Substitutions in a minibinder against a putative nucleic-acid-binding protein

The binder covers a largely helical surface of a putative nucleic-acid-binding protein from Chroococcales, where a nonpolar patch lies between charged side chains and exposed loop backbone. The target sequence may represent a single domain of that protein.

Target sequence: MTFALDTNVLIRYIIQDDPEQAQKASEAIEQLTAQKQGFISCIVLCELNWVLKTAYKISKNDRVATLQRIFSVPAFDIEQLDCCVKALRRYEKGQADFSDYLIQQIAEQHGYKNLLTFDQKAFRETGFQSASQ

Starting binder, 91 residues: MSEFLEEFKEKVRREYEESSPEEFIEAVYRDLEELYLESGSAEAMFEGIDFVIELVSKSEDDELKVLLYRVLKEALRADELHREYLRRLRQ

Folding the sequences together gives this model.
Amino acid sequence: MTFALDTNVLIRYIIQDDPEQAQKASEAIEQLTAQKQGFISCIVLCELNWVLKTAYKISKNDRVATLQRIFSVPAFDIEQLDCCVKALRRYEKGQADFSDYLIQQIAEQHGYKNLLTFDQKAFRETGFQSASQ
Amino acid sequence: MSEFLEEFKEKVRREYEESSPEEFIEAVYRDLEELYLESGSAEAMFEGIDFVIELVSKSEDDELKVLLYRVLKEALRADELHREYLRRLRQ
Repeated sequence: MTFALDTNVLIRYIIQDDPEQAQKASEAIEQLTAQKQGFISCIVLCELNWVLKTAYKISKNDRVATLQRIFSVPAFDIEQLDCCVKALRRYEKGQADFSDYLIQQIAEQHGYKNLLTFDQKAFRETGFQSASQ
Repeated sequence: MSEFLEEFKEKVRREYEESSPEEFIEAVYRDLEELYLESGSAEAMFEGIDFVIELVSKSEDDELKVLLYRVLKEALRADELHREYLRRLRQ
């Protein structure tokens, strides 16, 4: 049996700060295998990174390492892994949020070379275009 | 145990510098299996994986990175290895 993983299930597993929910998250995640995978969407990856940053104050380096390990897990079926990998590389070097780079990579895969944005941290980077003027 | 890991790191770094992307990925798979087999240690293998990810993370070759993650999934396929690797996500 396979299922998709919600952001909060991953948070409980990674952080372990709620023992009851952490135990239930562990039971669900650790039953997955390479043959019976759990799906992780792009939205969940973006939300996970944001929550780890804002609610748990996890450093950028540690969040990047967490995402890299998630990409390596045989039991996880990652939506658009190619886009996620490219977005993560840009995230490591850039000033914008991980979600900005992932949106840009998905847009590029669909043939759109520029993502229109108001975000000053992003609009000077390749693949972005300023909505301000 | 640290001896095997250090030999692995030296070999992988050389292969990274001297091989085509495809040759490197094939070599990494063999080197990880060898590290696990010779050391008898899942932990050594996981540290080897972290090393390869860090080494390749500096590359601008995104296709190489995708190939790396796919081969790492293959190397970790055994149920016990995969479950031990999962637990490294915990903070």

Helix 5 and the tail of the binder lie across target Y13, I29, E30, V73 and F76. Helix 4 runs from the target's S72 and P74 toward its D82, V85, K86 and R89, while helix 3 meets target Q68 and R69. All structures and outcomes here come from structure prediction, and none from a binding experiment. Each variant is compared with the parent sequence, meaning the best design up to that point.

1. Changing H to F at position 82, in helix 5, gives a variant that comes out behind in the prediction. Phenylalanine rests against target P74 and A75 just as histidine does, but binder L86 loses its backbone hydrogen bond to target Y13. A slightly larger, wholly nonpolar ring may shift the helix a little. The starting design remains the parent sequence.

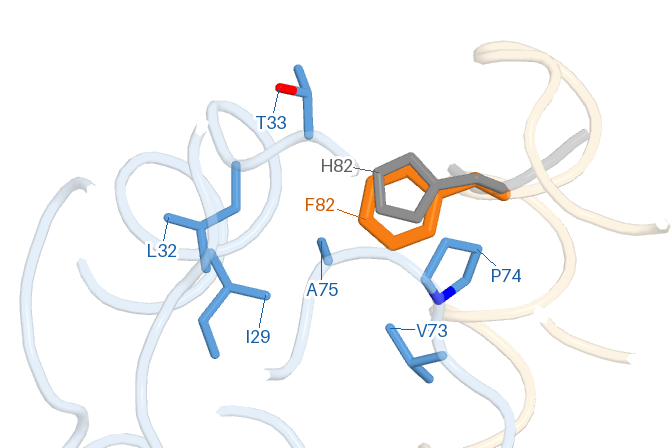
H to F at position 82 near target P74 and A75, with the old side chain in gray, the new one in orange and target residues in blue. Only one of the repeated predictions is pictured each time, with dashes for its possible hydrogen bonds; only those that persist from model to model count as bonds in the text.

2. This variant combines V to A at position 66 with L to F at position 86, and it comes out far behind, with no reliable placement on the target. In the parent, V66 of helix 4 lies against target D82 and V85, and L86 of helix 5 sits among target I29, E30, V73 and F76. Alanine could leave a gap and phenylalanine could crowd its site, but their effects cannot be separated. Neither is kept.

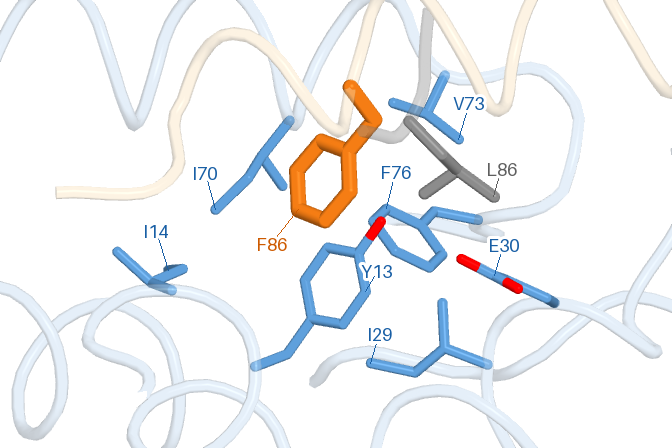
L to F at position 86, with target Y13, I29, V73 and F76 among its neighbors.

3. With I to N at position 53 and D to R at position 62, the prediction puts the variant behind its parent. I53 of helix 3 leans on target Q68, whereas asparagine only grazes Q68 and S72. D62 of helix 4 forms a salt bridge with target R89; arginine loses it and merely brushes target K86 and Q105. A positive charge probably suits this basic patch poorly, although either substitution could be responsible. New contacts from binder L76 to target S72 and binder Q91 to target T66 do not compensate, and the pair is dropped.

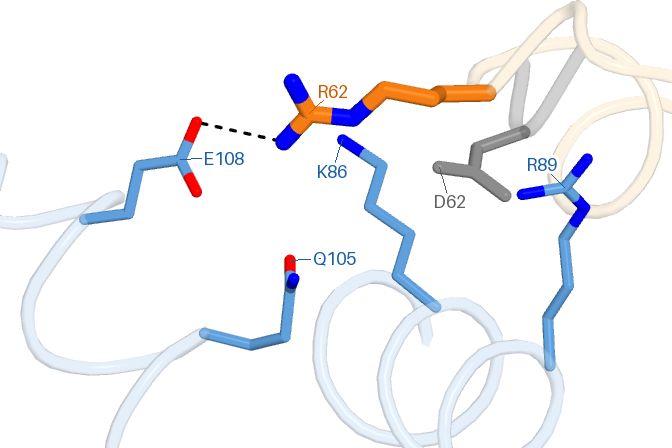
D to R at position 62, shown with target K86, R89 and Q105.

4. Next come L to F at position 76 and L to D at position 86. The variant falls far behind, and the model cannot settle on a bound arrangement. The parent's L76, in helix 4, touches target P74, where a ring would need more room. Aspartate at 86 would put a negative charge among nonpolar side chains and near target E30, a plausible penalty that this pair does not isolate. Both leucines stay.

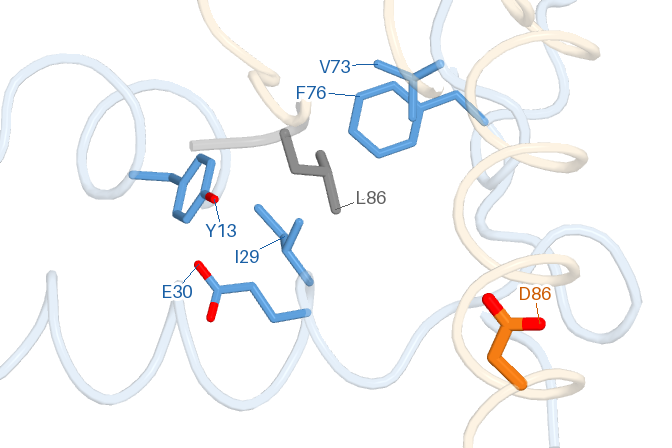
L to D at position 86, laid onto the parent's pose beside target I29, E30, V73 and F76.

5. On its own, L to W at position 86 comes out far behind in the prediction. No trustworthy complex remains, so the leucine's contacts with target I29, V73 and F76 have no counterpart to inspect. Tryptophan is hydrophobic but much bulkier, which suggests that this site selects for shape as well as nonpolar character. That reading also fits the variants containing phenylalanine and aspartate here, and leucine is retained.

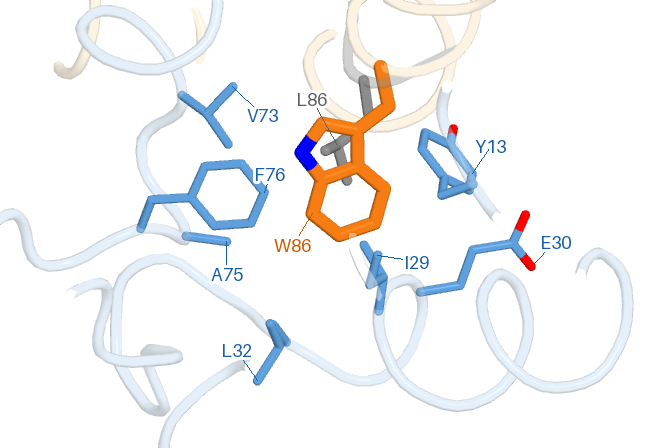
L to W at position 86 among target Y13, I29, V73 and F76.

6. The substitution of H to T at position 82 comes out far ahead. Threonine keeps the contact with target P74 and gives up the one with A75, while binder D79 now reaches target T33. Taken with the phenylalanine result, this suggests that a compact side chain lets helix 5 settle against the target loops better than a ring does, though the contact changes are modest for so large a gain. This variant becomes the parent sequence.

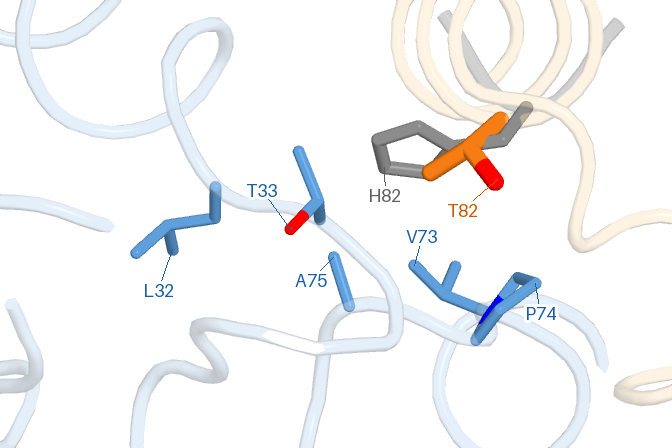
H to T at position 82, with target T33, P74 and A75 nearby.

7. Two neighbors in helix 4 change together, L to H at position 72 and K to N at position 73. The variant lands far behind, without a dependable binding pose. In the parent, L72 touches target S72, while K73 extends along target S72, V73 and P74 to hydrogen-bond with the backbone of F76. Asparagine may be too short to do this, but the histidine could also contribute. The parent is unchanged.

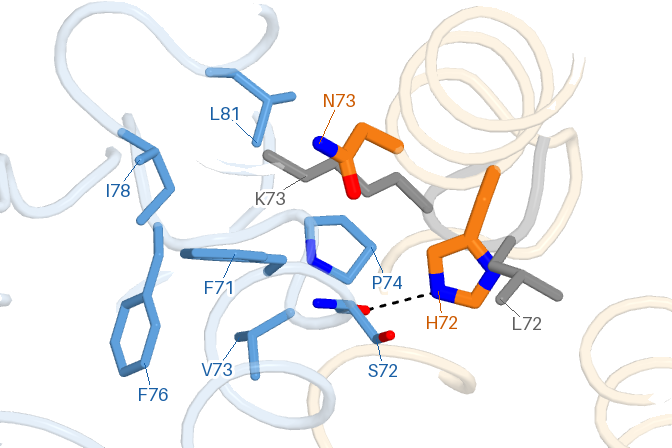
K to N at position 73 and L to H at position 72, facing target S72, V73, P74 and F76.

8. Y to N at position 69 also leaves the design far behind in the prediction. The tyrosine of helix 4 spreads across target Q68, F71, S72 and V85, whereas asparagine makes only glancing contact with S72, L81 and V85. Binder D50 loses its salt bridge to target R69, and binder I53 and L72 lose their contacts with target Q68 and S72, respectively. The broad ring appears to seat this whole part of the interface, and it is kept.

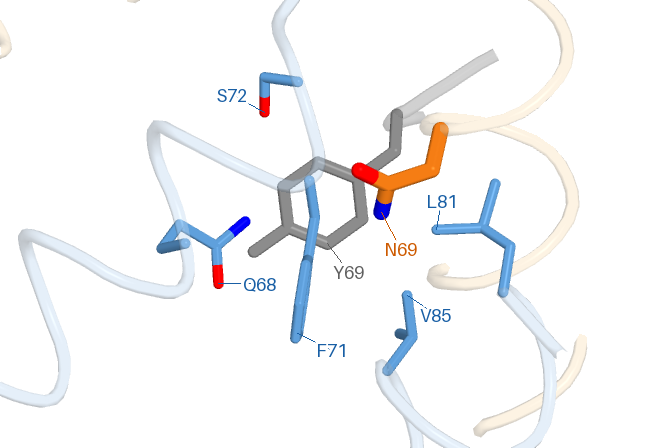
Y to N at position 69, opposite target Q68, F71, S72 and V85.

9. R to K at position 83, in helix 5, comes out level with the parent. Arginine donates a hydrogen bond to the backbone of target E30, while lysine simply rests against that residue. The hydrogen bond seems dispensable when a long, positive side chain remains. With no gain, the parent keeps its arginine.

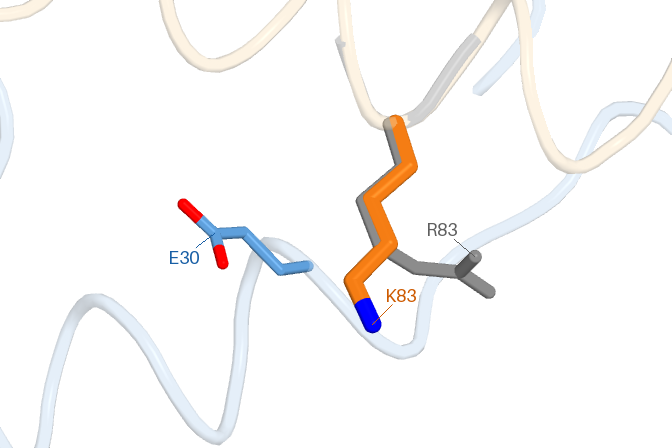
R to K at position 83 next to target E30.

10. A variant carrying D to E at position 62 and L to E at position 76 comes out far behind, and its position on the target is uncertain. The first substitution lengthens the acid that pairs with target R89 but preserves its charge. The second replaces a nonpolar contact with target P74 by a carboxylate, which looks the harsher change, although neither is tested alone. Both are discarded.

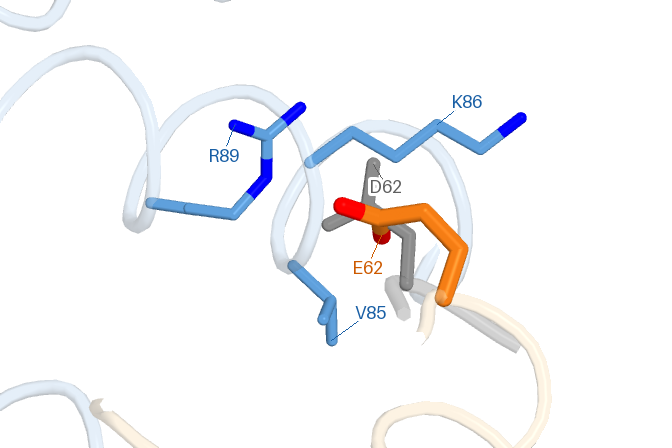
D to E at position 62, laid onto the parent's pose near target V85, K86 and R89.

11. Pairing D to E at position 50 with K to R at position 73 puts the variant ahead in the prediction. Glutamate in helix 3 preserves the salt bridge to target R69. Arginine keeps the lysine's hydrogen bond to the backbone of target F76, adds bonds to the backbone of F71 and V73, and reaches L81. Its guanidinium group can donate in several directions, which plausibly suits this run of carbonyls, though the gain belongs to the pair.

Elsewhere, binder E63 forms a salt bridge with target K86, binder V66 touches that same lysine, and binder T82 meets target A75. The close approach of positive charges between binder K65 and target R89 also disappears. Both substitutions enter the parent sequence.

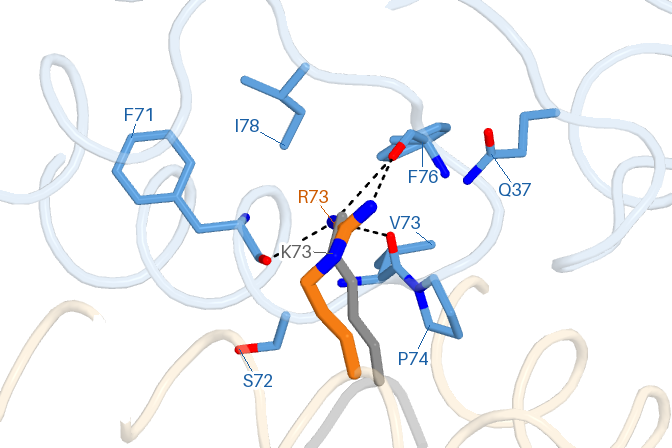
K to R at position 73 alongside target F71, S72, V73, P74 and F76.

12. K to A at position 65, in helix 4, comes out ahead as well. Alanine still touches target R89, as the lysine does, and the backbones of binder V56 and S59 now form hydrogen bonds with that arginine. Removing a long, positive side chain probably gives R89 room to approach the end of helix 3 and the following loop. The alanine is carried forward.

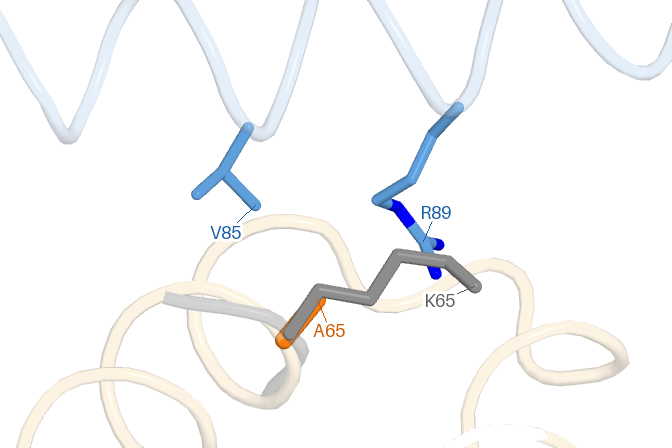
K to A at position 65, close to target V85 and R89.

13. For L to M at position 72, the prediction shows no real difference. Leucine now only skims target S72, and methionine does likewise, while binder L76 loses its contact with that serine. A position so lightly engaged seems to accept either nonpolar side chain. Leucine stays in the parent.

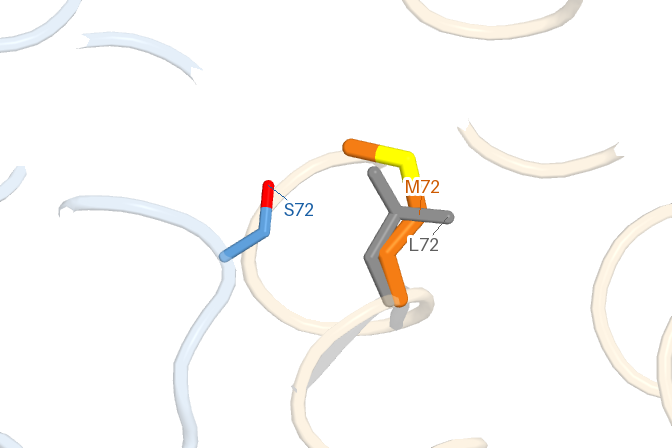
L to M at position 72 beside target S72.

14. Combining E to D at position 63 with T to N at position 82 yields a tie with the parent. The shorter acid still pairs with target K86. Asparagine stays against target P74 and hydrogen-bonds to the backbone of L32 and A75, consistent with a site that accepts small polar residues. However, binder E54 comes near the similarly charged target E92, and binder L76 leaves target S72. Gains and losses may cancel, and the pair is not adopted.

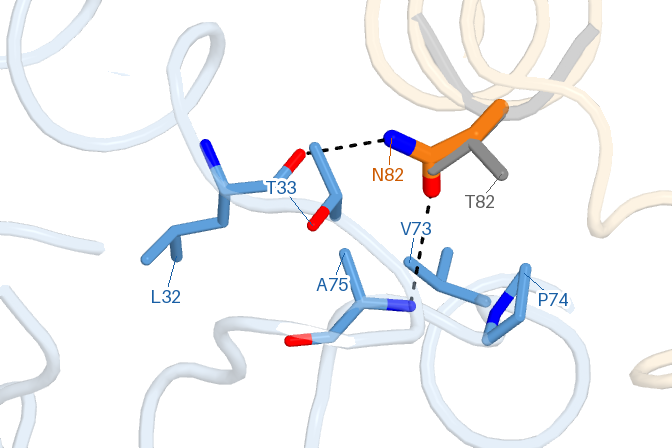
T to N at position 82, with target L32, P74 and A75.

15. E to D at position 60 comes out neither ahead nor behind. From the loop between helices 3 and 4, glutamate forms a salt bridge with target K93, while the shorter aspartate only brushes R89 and K93. This peripheral ion pair apparently contributes little to predicted binding. The parent keeps E60.

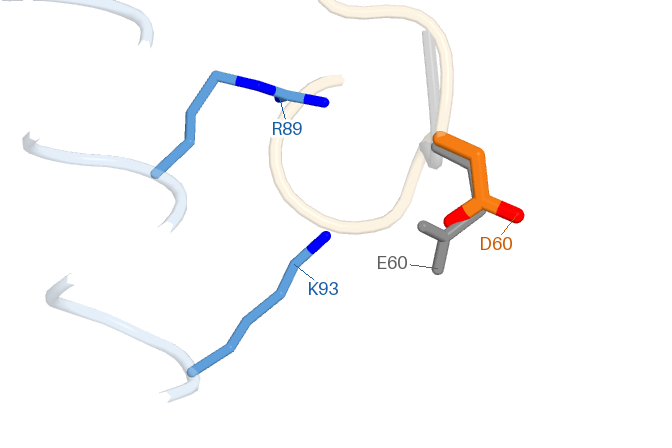
E to D at position 60 near target R89 and K93.

16. In the same loop, S to N at position 59 leaves the prediction essentially unchanged. Both residues hydrogen-bond to target R89 through their backbone, so the side chain probably matters little. Serine is retained.

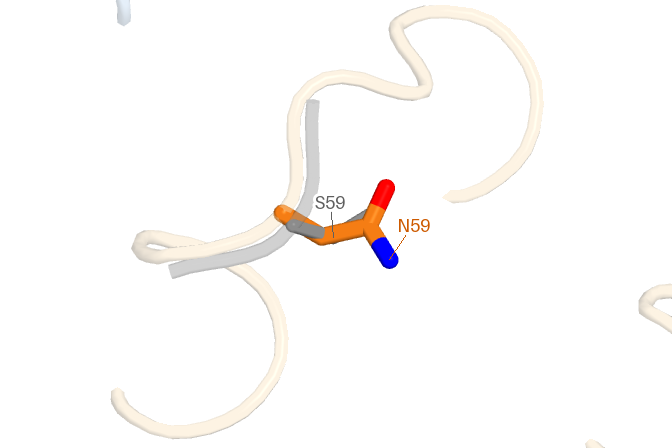
S to N at position 59, with no target residue near enough to be drawn.

17. The variant with E to V at position 50 finishes even with its parent. The salt bridge to target R69 is gone, and valine finds no lasting contact of its own. That bridge therefore seems optional in this background, which hints, without proving, that R73 supplies most of the gain in variant 11. E50 remains.

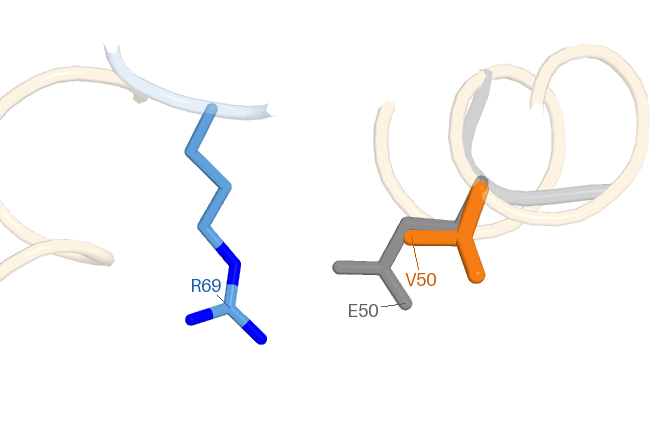
E to V at position 50, opposite target R69.

18. At the binder's C terminus, Q to L at position 91 comes out on a par with the parent. The backbone-to-backbone hydrogen bond with target I14 survives, as does the side-chain contact with it, and leucine exchanges target I15 for I58. Binder E54 again approaches target E92. A more hydrophobic end brings no evident benefit, so glutamine is kept.

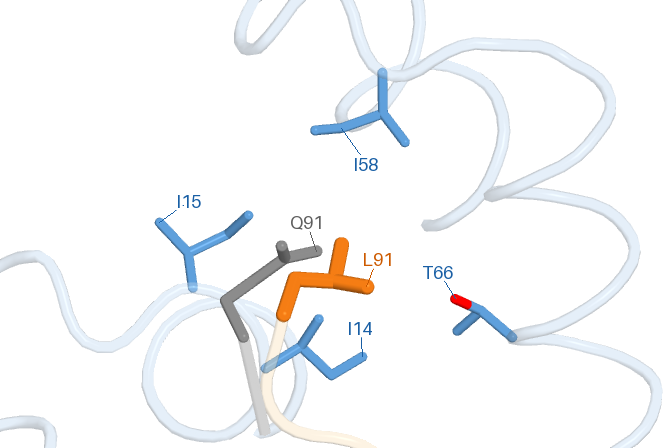
Q to L at position 91 among target I14, I15 and I58.

19. S to V at position 59 draws level in the prediction. The backbone hydrogen bond to target R89 persists, as it does with asparagine. Binder S57 gains hydrogen bonds to target Q68 and E92, and binder L76 loses touch with target S72, without a net effect. The parent sequence stands.

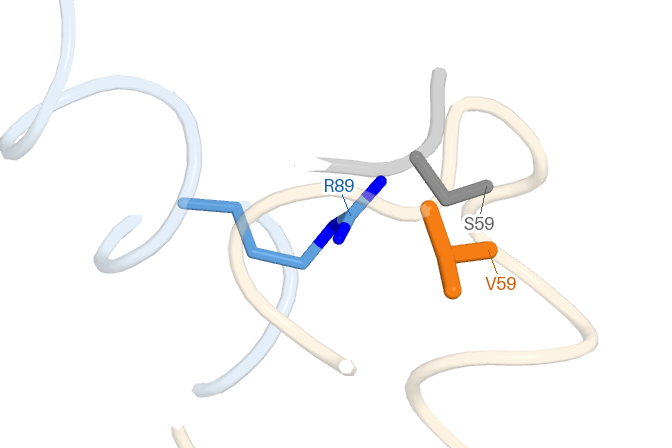
S to V at position 59, shown with target R89.

The best design overall is variant 12, which carries D to E at position 50, K to A at position 65, K to R at position 73 and H to T at position 82. It comes out far ahead of the starting design, and its interface is predicted with confidence.

Final sequence: MSEFLEEFKEKVRREYEESSPEEFIEAVYRDLEELYLESGSAEAMFEGIEFVIELVSKSEDDELAVLLYRVLREALRADELTREYLRRLRQ

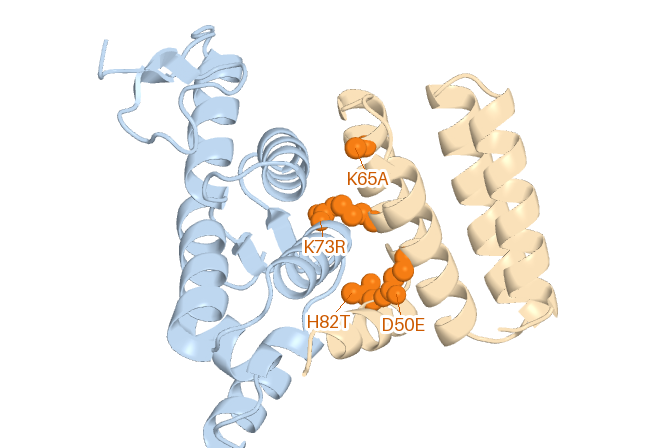
The final complex, with the target in pale blue, the binder in pale orange and side chains that differ from the start as orange spheres.

Against this target, the predictions favor a binder built around leucine at position 86, fitted among target I29, V73 and F76, and a broad ring such as tyrosine at 69, lying over target Q68, F71 and V85. They favor a compact polar residue at 82 beside target P74, and a small, uncharged one at 65 beside target R89. At 73, a long hydrogen-bond donor appears to suit the target backbone from F71 to F76, with arginine supported as part of a pair. Binder Y85, L89 and R90 also make extensive contact, but are never varied.

The predictions argue against rings at 82, tryptophan at 86 and a short polar replacement at 69. Evidence from paired substitutions also cautions against phenylalanine or an acid at 76 or 86, a short side chain at 73, and a positive charge at 62 facing target K86 and R89. Positions 50, 59, 60, 72, 83 and 91 offer more freedom, each tolerating at least one replacement with little change in predicted binding.